Researcher: The target is a YjjI family glycine radical enzyme from Mycolicibacterium, possibly just one domain, and the binder is a nanobody.

Target sequence: MNTNDVAVLPDGNGGYTIQVVRRPGLAHSGERFAEASVHDCLQRLVVLRDAGVAVPKQQINWFADRSAGQAAVLGW

Starting nanobody: EVQLVESGGGLVQPGGSLRLSCAASGYTDSIVIYGWYRQAPGKGREFVAAIGNGGRTYYADSVKGRFTISRDNSKNTVYLQMNSLRAEDTAVYYCAALSIERGLRHYWGQGTQVTVSS

Modelled complex:
Amino acid sequence: MNTNDVAVLPDGNGGYTIQVVRRPGLAHSGERFAEASVHDCLQRLVVLRDAGVAVPKQQINWFADRSAGQAAVLGW
Amino acid sequence: EVQLVESGGGLVQPGGSLRLSCAASGYTDSIVIYGWYRQAPGKGREFVAAIGNGGRTYYADSVKGRFTISRDNSKNTVYLQMNSLRAEDTAVYYCAALSIERGLRHYWGQGTQVTVSS
Repeated sequence: MNTNDVAVLPDGNGGYTIQVVRRPGLAHSGERFAEASVHDCLQRLVVLRDAGVAVPKQQINWFADRSAGQAAVLGW
Repeated sequence: EVQLVESGGGLVQPGGSLRLSCAASGYTDSIVIYGWYRQAPGKGREFVAAIGNGGRTYYADSVKGRFTISRDNSKNTVYLQMNSLRAEDTAVYYCAALSIERGLRHYWGQGTQVTVSS
């Protein structure tokens, strides 16, 4: 039923703000996360999805695709 | 769980080419990044190339213009086309994957030897 429980906005400094919708019974309801990089955003979105927050697969893919360059630097 | 198996390594002269393959099996639907790393004797593991689920590619400066990473989703296989090989490219090449099935999990293949020698 729910297809998207998050809003993701750039913060102007290379990072992003992730806002979870406010809804009774939703894990992380109404919470806001500030993440400094695309990799941190990927990790946050996956954690939220695993907790039951509806995160569109396309949005996860967008951040994963751009995290590949950071993975190179971090040596994952 | 994911398994990665590399193939295509071998002995080649400087200036030659090789194509490495990495076959992924298991729960591959959640893989979002594939990468190639290499390790020469006595050295640390070095990034070579990566490809994201949306098709973006990234390369180490030392291989740009010579190596190409690609994938075939129908075969769950990632390739590394290596052209204009140099002695400095001699290493064990490892395939790596980042999965999002449950959290972020990293998987590594066992490696394939590439030797570039006159």

How does it sit?

Modeller: Numbering each chain sequentially, the binder's CDR3 lies along the target helix from Leu42 to Asp50, while CDR1 and CDR2 meet the helical stretch from Asn61 to Gly69. Framework residues reach target Ala71 and Ala72, and several side chains surround target Trp76. All structures and binding effects here are computed estimates that experiments would have to confirm.

Researcher: What about N53L+L98Y? Binder Asn53 hydrogen-bonds to target Asn61, and Leu98 rests on target Trp76.

Modeller: It ranks lower than the start. Tyr98 adds target His39 and Leu74, and the Leu53 backbone bonds to target Asp65. Losing the Asn61 bond and some packing on target Trp76 and Ala72 may outweigh that.

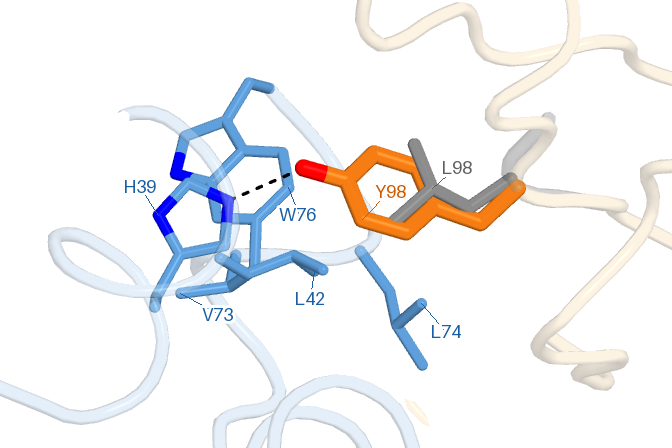
L98Y near target His39, Leu74 and Trp76, with the old side chain gray, the new one orange and target residues blue. Each close-up shows one of several predicted models, with close polar atoms joined by dashes; some don't hold up in repeat predictions, and the text doesn't count them.

Researcher: And G54I+R56K+L98V+I100P? Binder Gly54 and Arg56 meet target Asp65, Leu98 meets Trp76, and Ile100 touches Val46 and bonds through its backbone to Arg49.

Modeller: Predicted affinity is much lower. Those contacts survive, and although binder Leu104 leaves target Val46, that hardly explains the drop.

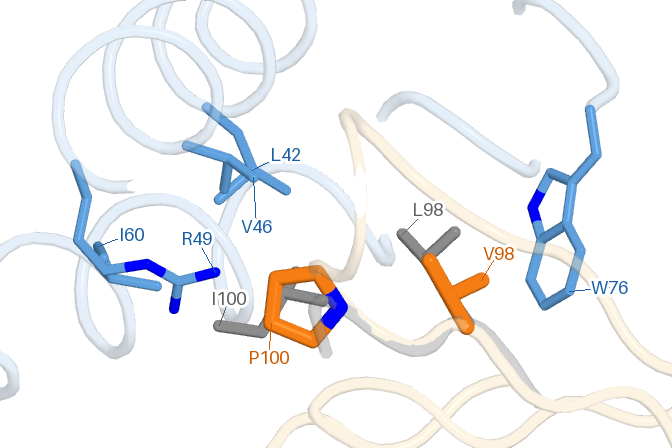
I100P and L98V beside target Val46, Arg49 and Trp76.

Researcher: In CDR1, Val32 touches target Ala64, and Ile33 covers target Ala64, Ser67, Ala68 and Trp76. How does V32T+I33R fare?

Modeller: It scores below the start. Thr32 keeps its contact, while Arg33 bonds to target Ser67 but leaves Ala64. This largely nonpolar patch may prefer hydrophobic partners.

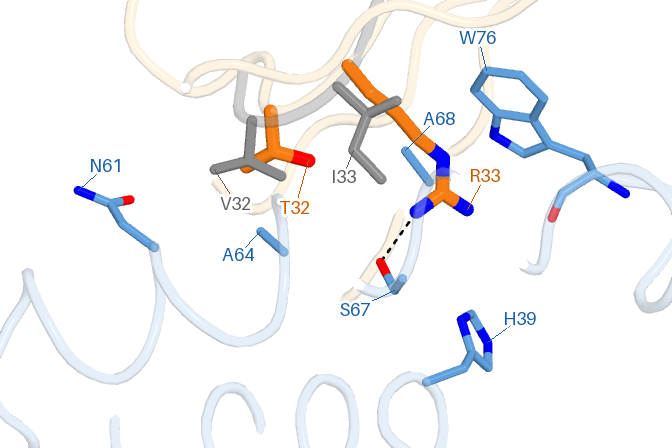
I33R and V32T near target Ala64, Ser67, Ala68 and Trp76.

Researcher: I100L+R102K alters CDR3, where Ile100 sits on target Val46 and Arg102 only grazes target Arg49 and Asp50.

Modeller: It ranks far lower, with no reliable binding pose. Both substitutions are conservative, and the cause is unclear.

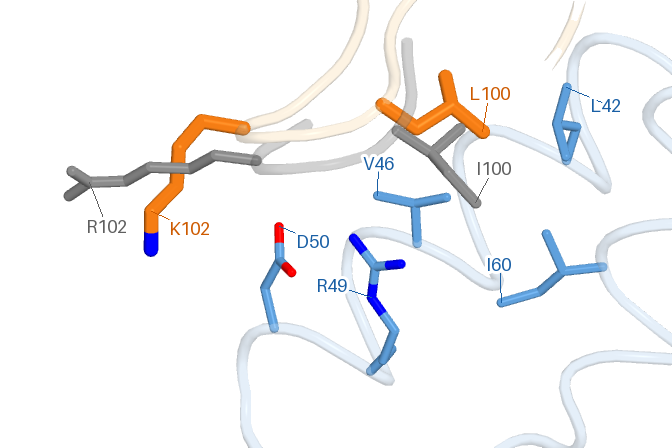
I100L and R102K near target Val46, Arg49 and Asp50.

Researcher: Take I33Y+Y58S+L104F+H106I. Binder Ile33 and His106 touch target Trp76. Tyr58 lies on target Ala68 and Gly69, bonding to the Asp65 backbone, and Leu104 covers target Leu42, Gln43 and Val46.

Modeller: The set is predicted to be very harmful, and its placement is uncertain. Four contact residues change together, so none can be singled out.

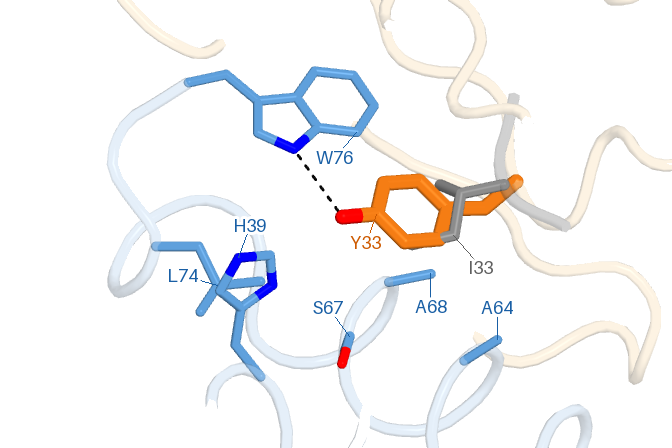
I33Y near target Ala64, Ser67, Ala68 and Trp76.

Researcher: What of G35I+G52S? Binder Gly35 hardly reaches target Trp76, and Gly52 only skims target Asp65 and Ala68.

Modeller: It ranks higher and becomes the best design so far. Ile35 packs against target Trp76, and Ser52 hydrogen-bonds to target Asp65. Binder Tyr37 moves its backbone-directed bond from target Ala71 to Trp76, which binder Ala96 and Trp108 release. Both new side chains plausibly fill vacant space with suitable chemistry, though their contributions cannot be separated.

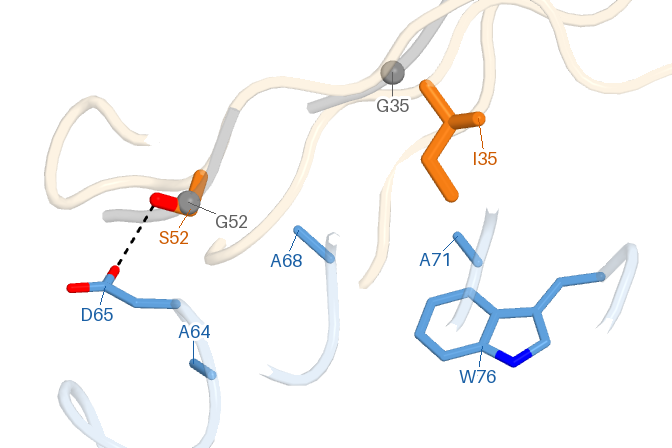
G52S and G35I beside target Asp65, Ala68 and Trp76.

Researcher: From that design, S52E+R56Y? Binder Ser52 and Arg56 both contact target Asp65, with Arg56 also near the like-charged target Arg66.

Modeller: It scores far below, without a dependable pose. Glutamate beside the target's aspartate could cause repulsion.

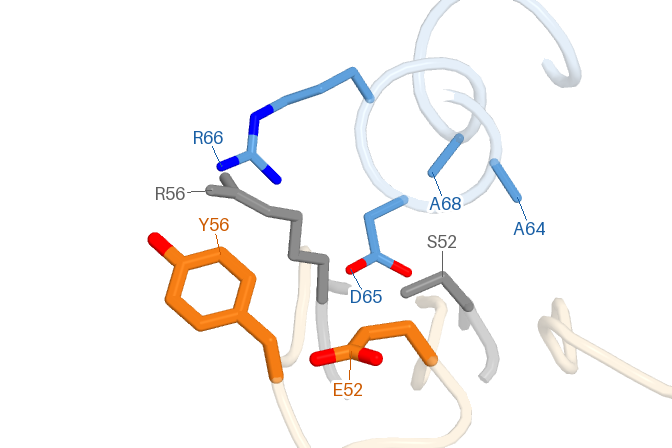
S52E and R56Y near target Asp65 and Arg66.

Researcher: In G54H+L104P, the binder changes a glycine whose backbone bonds to target Asp65 and a leucine on target Leu42 and Gln43.

Modeller: Predicted affinity is far lower, and no convincing complex emerges. Proline may distort CDR3, though histidine could also contribute.

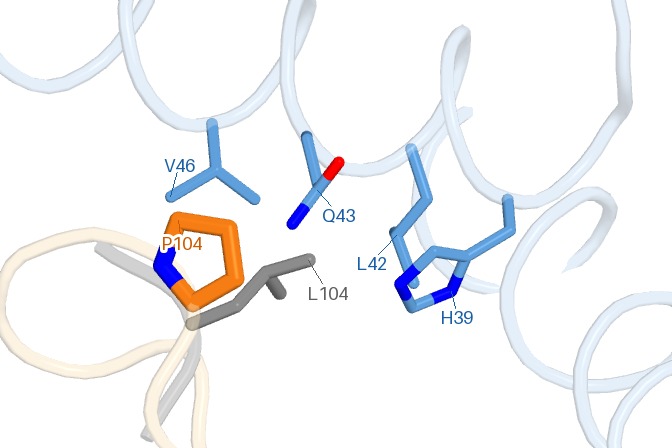
L104P near target Leu42, Gln43 and Val46.

Researcher: How about V32P+S52H, replacing binder residues on target Ala64 and Asp65, respectively?

Modeller: It ranks much lower, with the pose unresolved. Histidine may be too bulky for the serine's space, or proline may disturb CDR1.

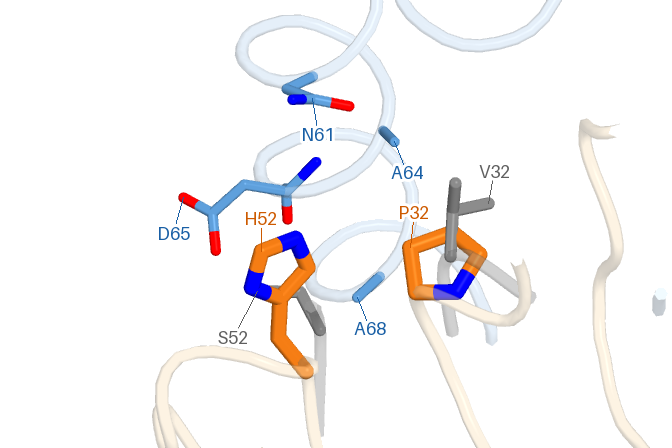
S52H and V32P near target Ala64 and Asp65.

Researcher: And Y58W+H106Y? Binder Tyr58 bonds to the backbone of target Asp65, while His106 now only brushes target Trp76.

Modeller: The pair is predicted to be strongly harmful. Tyr106 bonds to target His39 and packs on Trp76. Trp58 still covers target Ala68 and Gly69 but makes no backbone bond, a loss that may matter more.

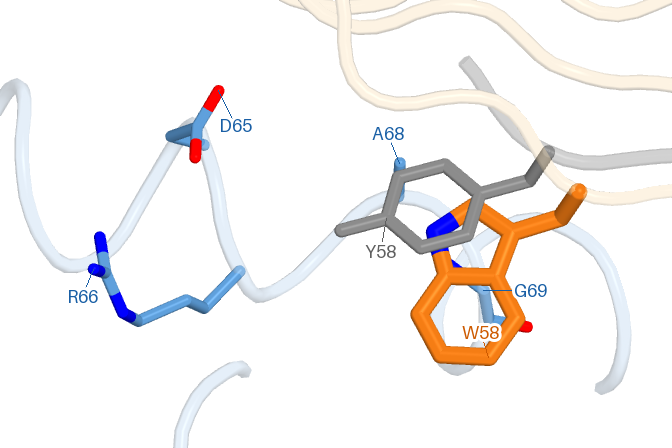
Y58W beside target Asp65, Ala68 and Gly69.

Researcher: I100V+R102Y changes the binder's contact with target Val46 and the arginine skimming target Arg49 and Asp50.

Modeller: It scores below the best design so far. Val100 retains its contacts and adds target Ile60, while Tyr102 stays peripheral. The contacts don't explain the decline.

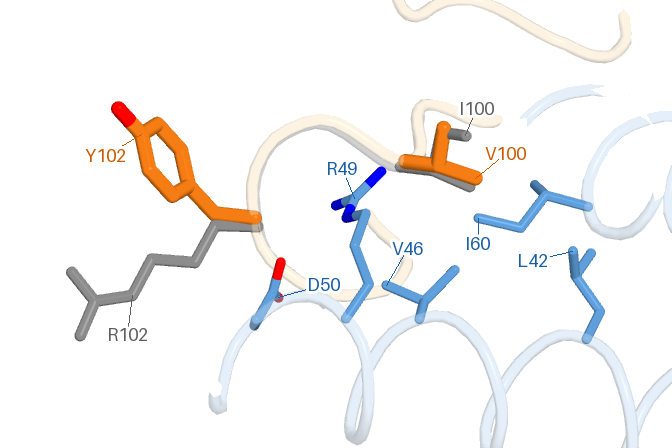
I100V and R102Y near target Val46, Arg49 and Ile60.

Researcher: What happens with A50F+I100E? Binder Ala50 scarcely meets target Ala68, and Ile100 rests on target Val46.

Modeller: It ranks far lower and has no trustworthy pose. Phenylalanine could crowd the helix, and glutamate puts charge against a nonpolar side chain.

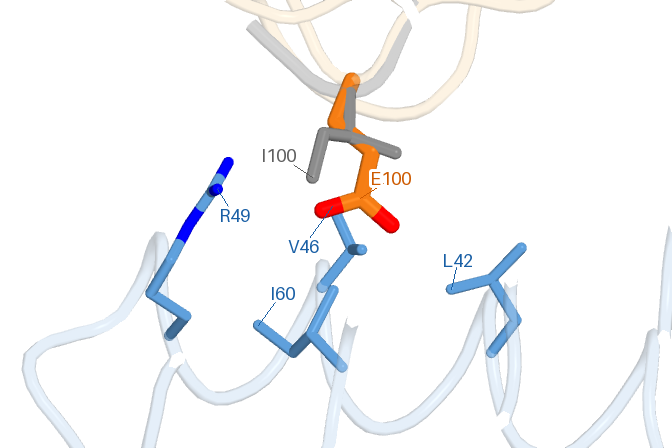
I100E laid onto the earlier design's pose, near target Val46 and Arg49.

Researcher: Consider I33M+S52G+Y58L+I100Q. Binder Ile33 touches target Ser67, Ala68 and Trp76, Ser52 and Tyr58 bond to Asp65, and Ile100 meets Val46.

Modeller: Predicted affinity is much lower, with no settled placement. Removing both hydroxyls that bond to target Asp65 is one possible cause.

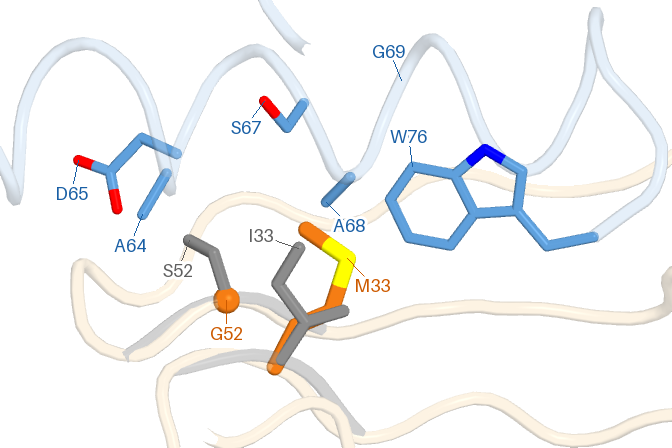
I33M and S52G laid onto the earlier design's pose, near target Asp65, Ala68 and Trp76.

Researcher: And G54I+L104I, at the binder's backbone bond to target Asp65 and its packing on target Leu42 and Gln43?

Modeller: It ranks lower. Ile104 adds target Val46, and binder Arg56 forms a salt bridge with target Asp65. Ile54 touches that aspartate without the backbone bond, but the contacts give no clear explanation.

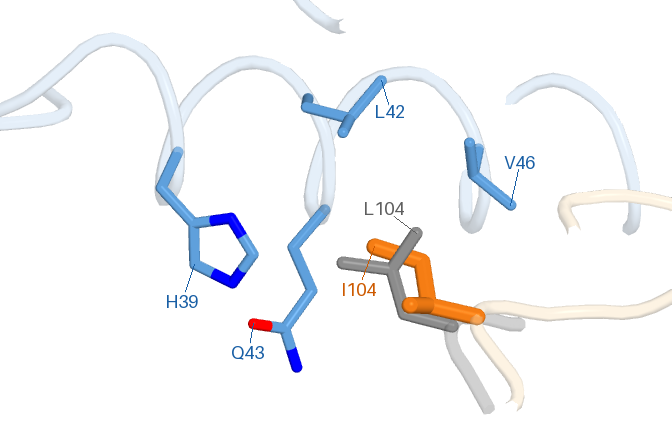
L104I beside target Leu42, Gln43 and Val46.

Researcher: S52K+G54A changes two binder residues that hydrogen-bond to target Asp65.

Modeller: It scores far below, and the pose is doubtful. Lysine complements the charge but may be too long for position 52.

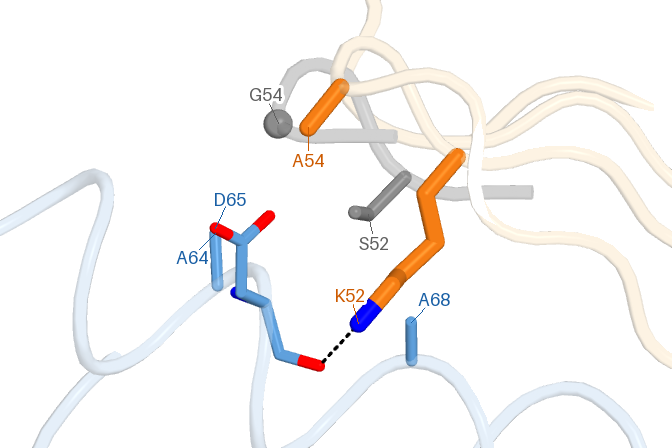
S52K and G54A near target Ala64, Asp65 and Ala68.

Researcher: What about R56K+L104G? Binder Arg56 lies on target Asp65, and Leu104 on target Leu42 and Gln43.

Modeller: It is predicted to be very harmful, leaving no reliable pose. Glycine removes the leucine's packing surface, which may contribute.

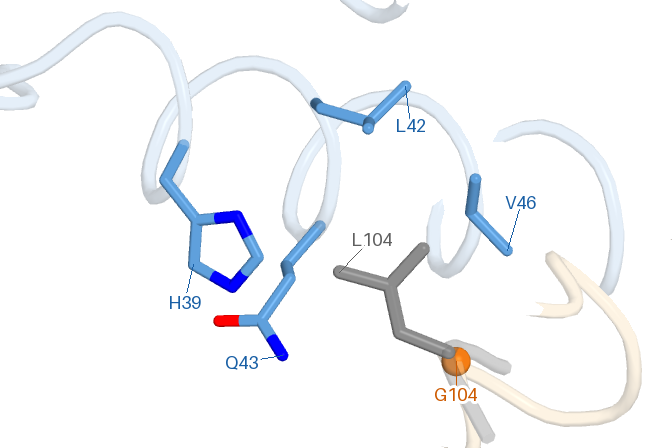
L104G near target Leu42, Gln43 and Val46.

Researcher: Now I33A+S52T+Y58H+E101L. Binder Ile33 covers target Ser67, Ala68 and Trp76, Ser52 and Tyr58 bond to Asp65, and the Glu101 backbone bonds to Arg49.

Modeller: It ranks much lower. Thr52 and His58 preserve their contacts, but Ala33 loses nearly all its packing, and binder Leu101 and Gly54 lack their backbone bonds. Those losses together probably weaken the modelled interface.

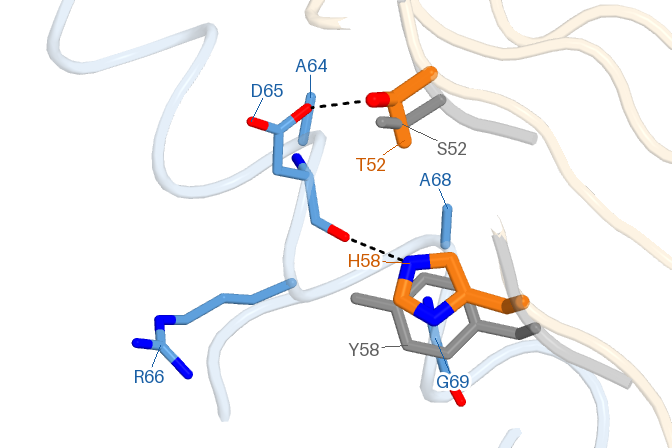
Y58H and S52T near target Asp65, Ala68 and Gly69.

Researcher: And G54L+Y58N+I100T+E101Y? Binder Gly54 and Tyr58 bond to target Asp65, Ile100 and Glu101 bond to target Arg49, and Ile100 also touches Val46.

Modeller: It scores above the best design so far and replaces it. Asn58 bonds to the backbone of target Ala68 and Gly69. Leu54 trades its bond for packing on target Asn61 and Asp65, Thr100 keeps its contacts, and Tyr101 has no lasting partner. Binder Ile33, Asn53 and Arg56 also gain contacts. The added hydrogen bonds may help, but no substitution is isolated.

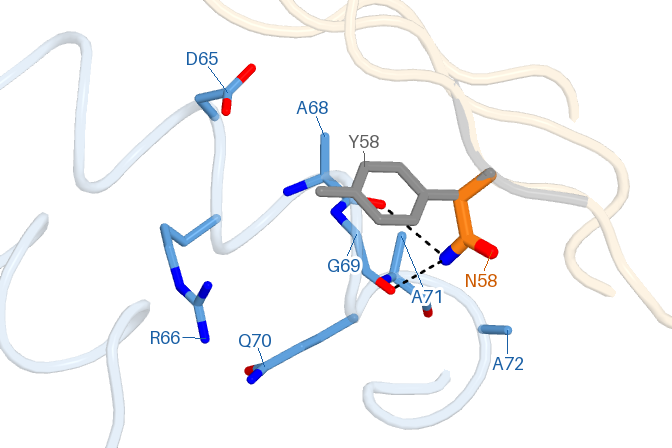
Y58N beside target Asp65, Ala68 and Gly69.

Researcher: Building on that, L54G+N58D? Binder Leu54 packs on target Asn61 and Asp65, and Asn58 bonds to target Ala68 and Gly69.

Modeller: Predicted affinity is higher, so both substitutions are kept. Gly54 recovers its backbone bond to target Asp65. Asp58 touches target Gly69 and bonds to the backbone of Ala71 and Ala72, plausibly because a carboxylate accepts hydrogen bonds from backbone amides. Binder Phe47 and Ala50 gain packing on target Trp76, while Asn53 and Arg56 lose hydrogen bonds. Either substitution could drive the gain.

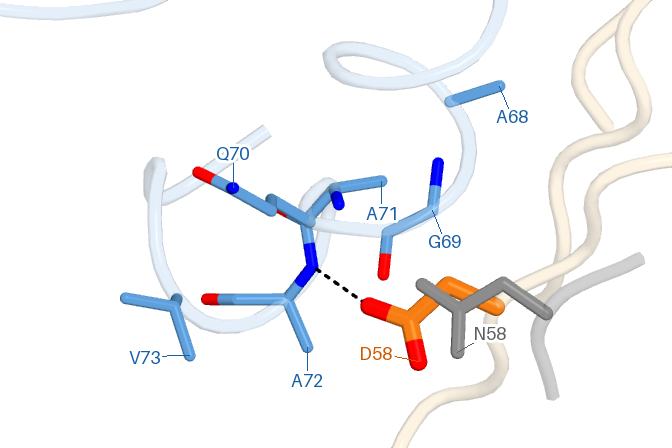
N58D beside target Gly69, Ala71 and Ala72.

Researcher: Which candidate is best overall?

Modeller: That one. It carries G35I+G52S+Y58D+I100T+E101Y, ranks far higher than the start, and has a confidently predicted interface.

Final nanobody: EVQLVESGGGLVQPGGSLRLSCAASGYTDSIVIYIWYRQAPGKGREFVAAISNGGRTDYADSVKGRFTISRDNSKNTVYLQMNSLRAEDTAVYYCAALSTYRGLRHYWGQGTQVTVSS

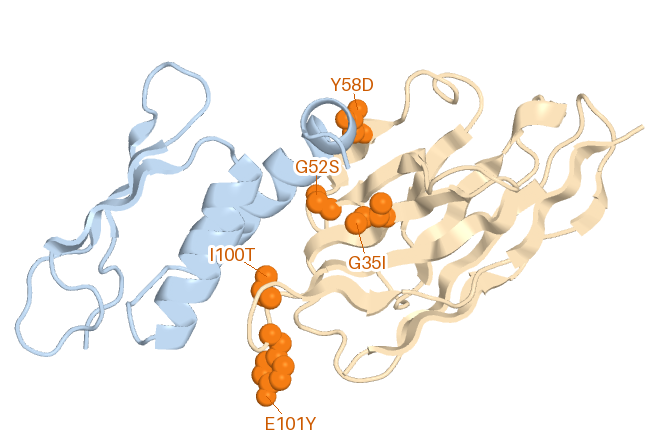
The whole final complex, with the target pale blue, the binder pale orange and side chains that differ from the start as orange spheres.

Researcher: What does this target want from a binder?

Modeller: The predictions favor nonpolar packing around target Trp76 and Ala68, supplied by binder Ile33, Ile35, Phe47 and Ala50, with Val32 on target Ala64. Target Asp65 suits a small hydroxyl at binder position 52, the Gly54 backbone and Arg56 alongside. At position 58, a short polar side chain that bonds to the target backbone is favored, with aspartate in the top design. In CDR3, Thr100 and Leu104 cover target Val46, Leu42 and Gln43, while the backbones of Thr100 and Gly103 bond to target Arg49 and Asp50.

The predictions argue against large or charged residues at binder position 52, replacing Ile33, and proline or glycine at 104. Extra contacts alone do not ensure a higher rank, and since every candidate combines substitutions, these preferences remain inferences.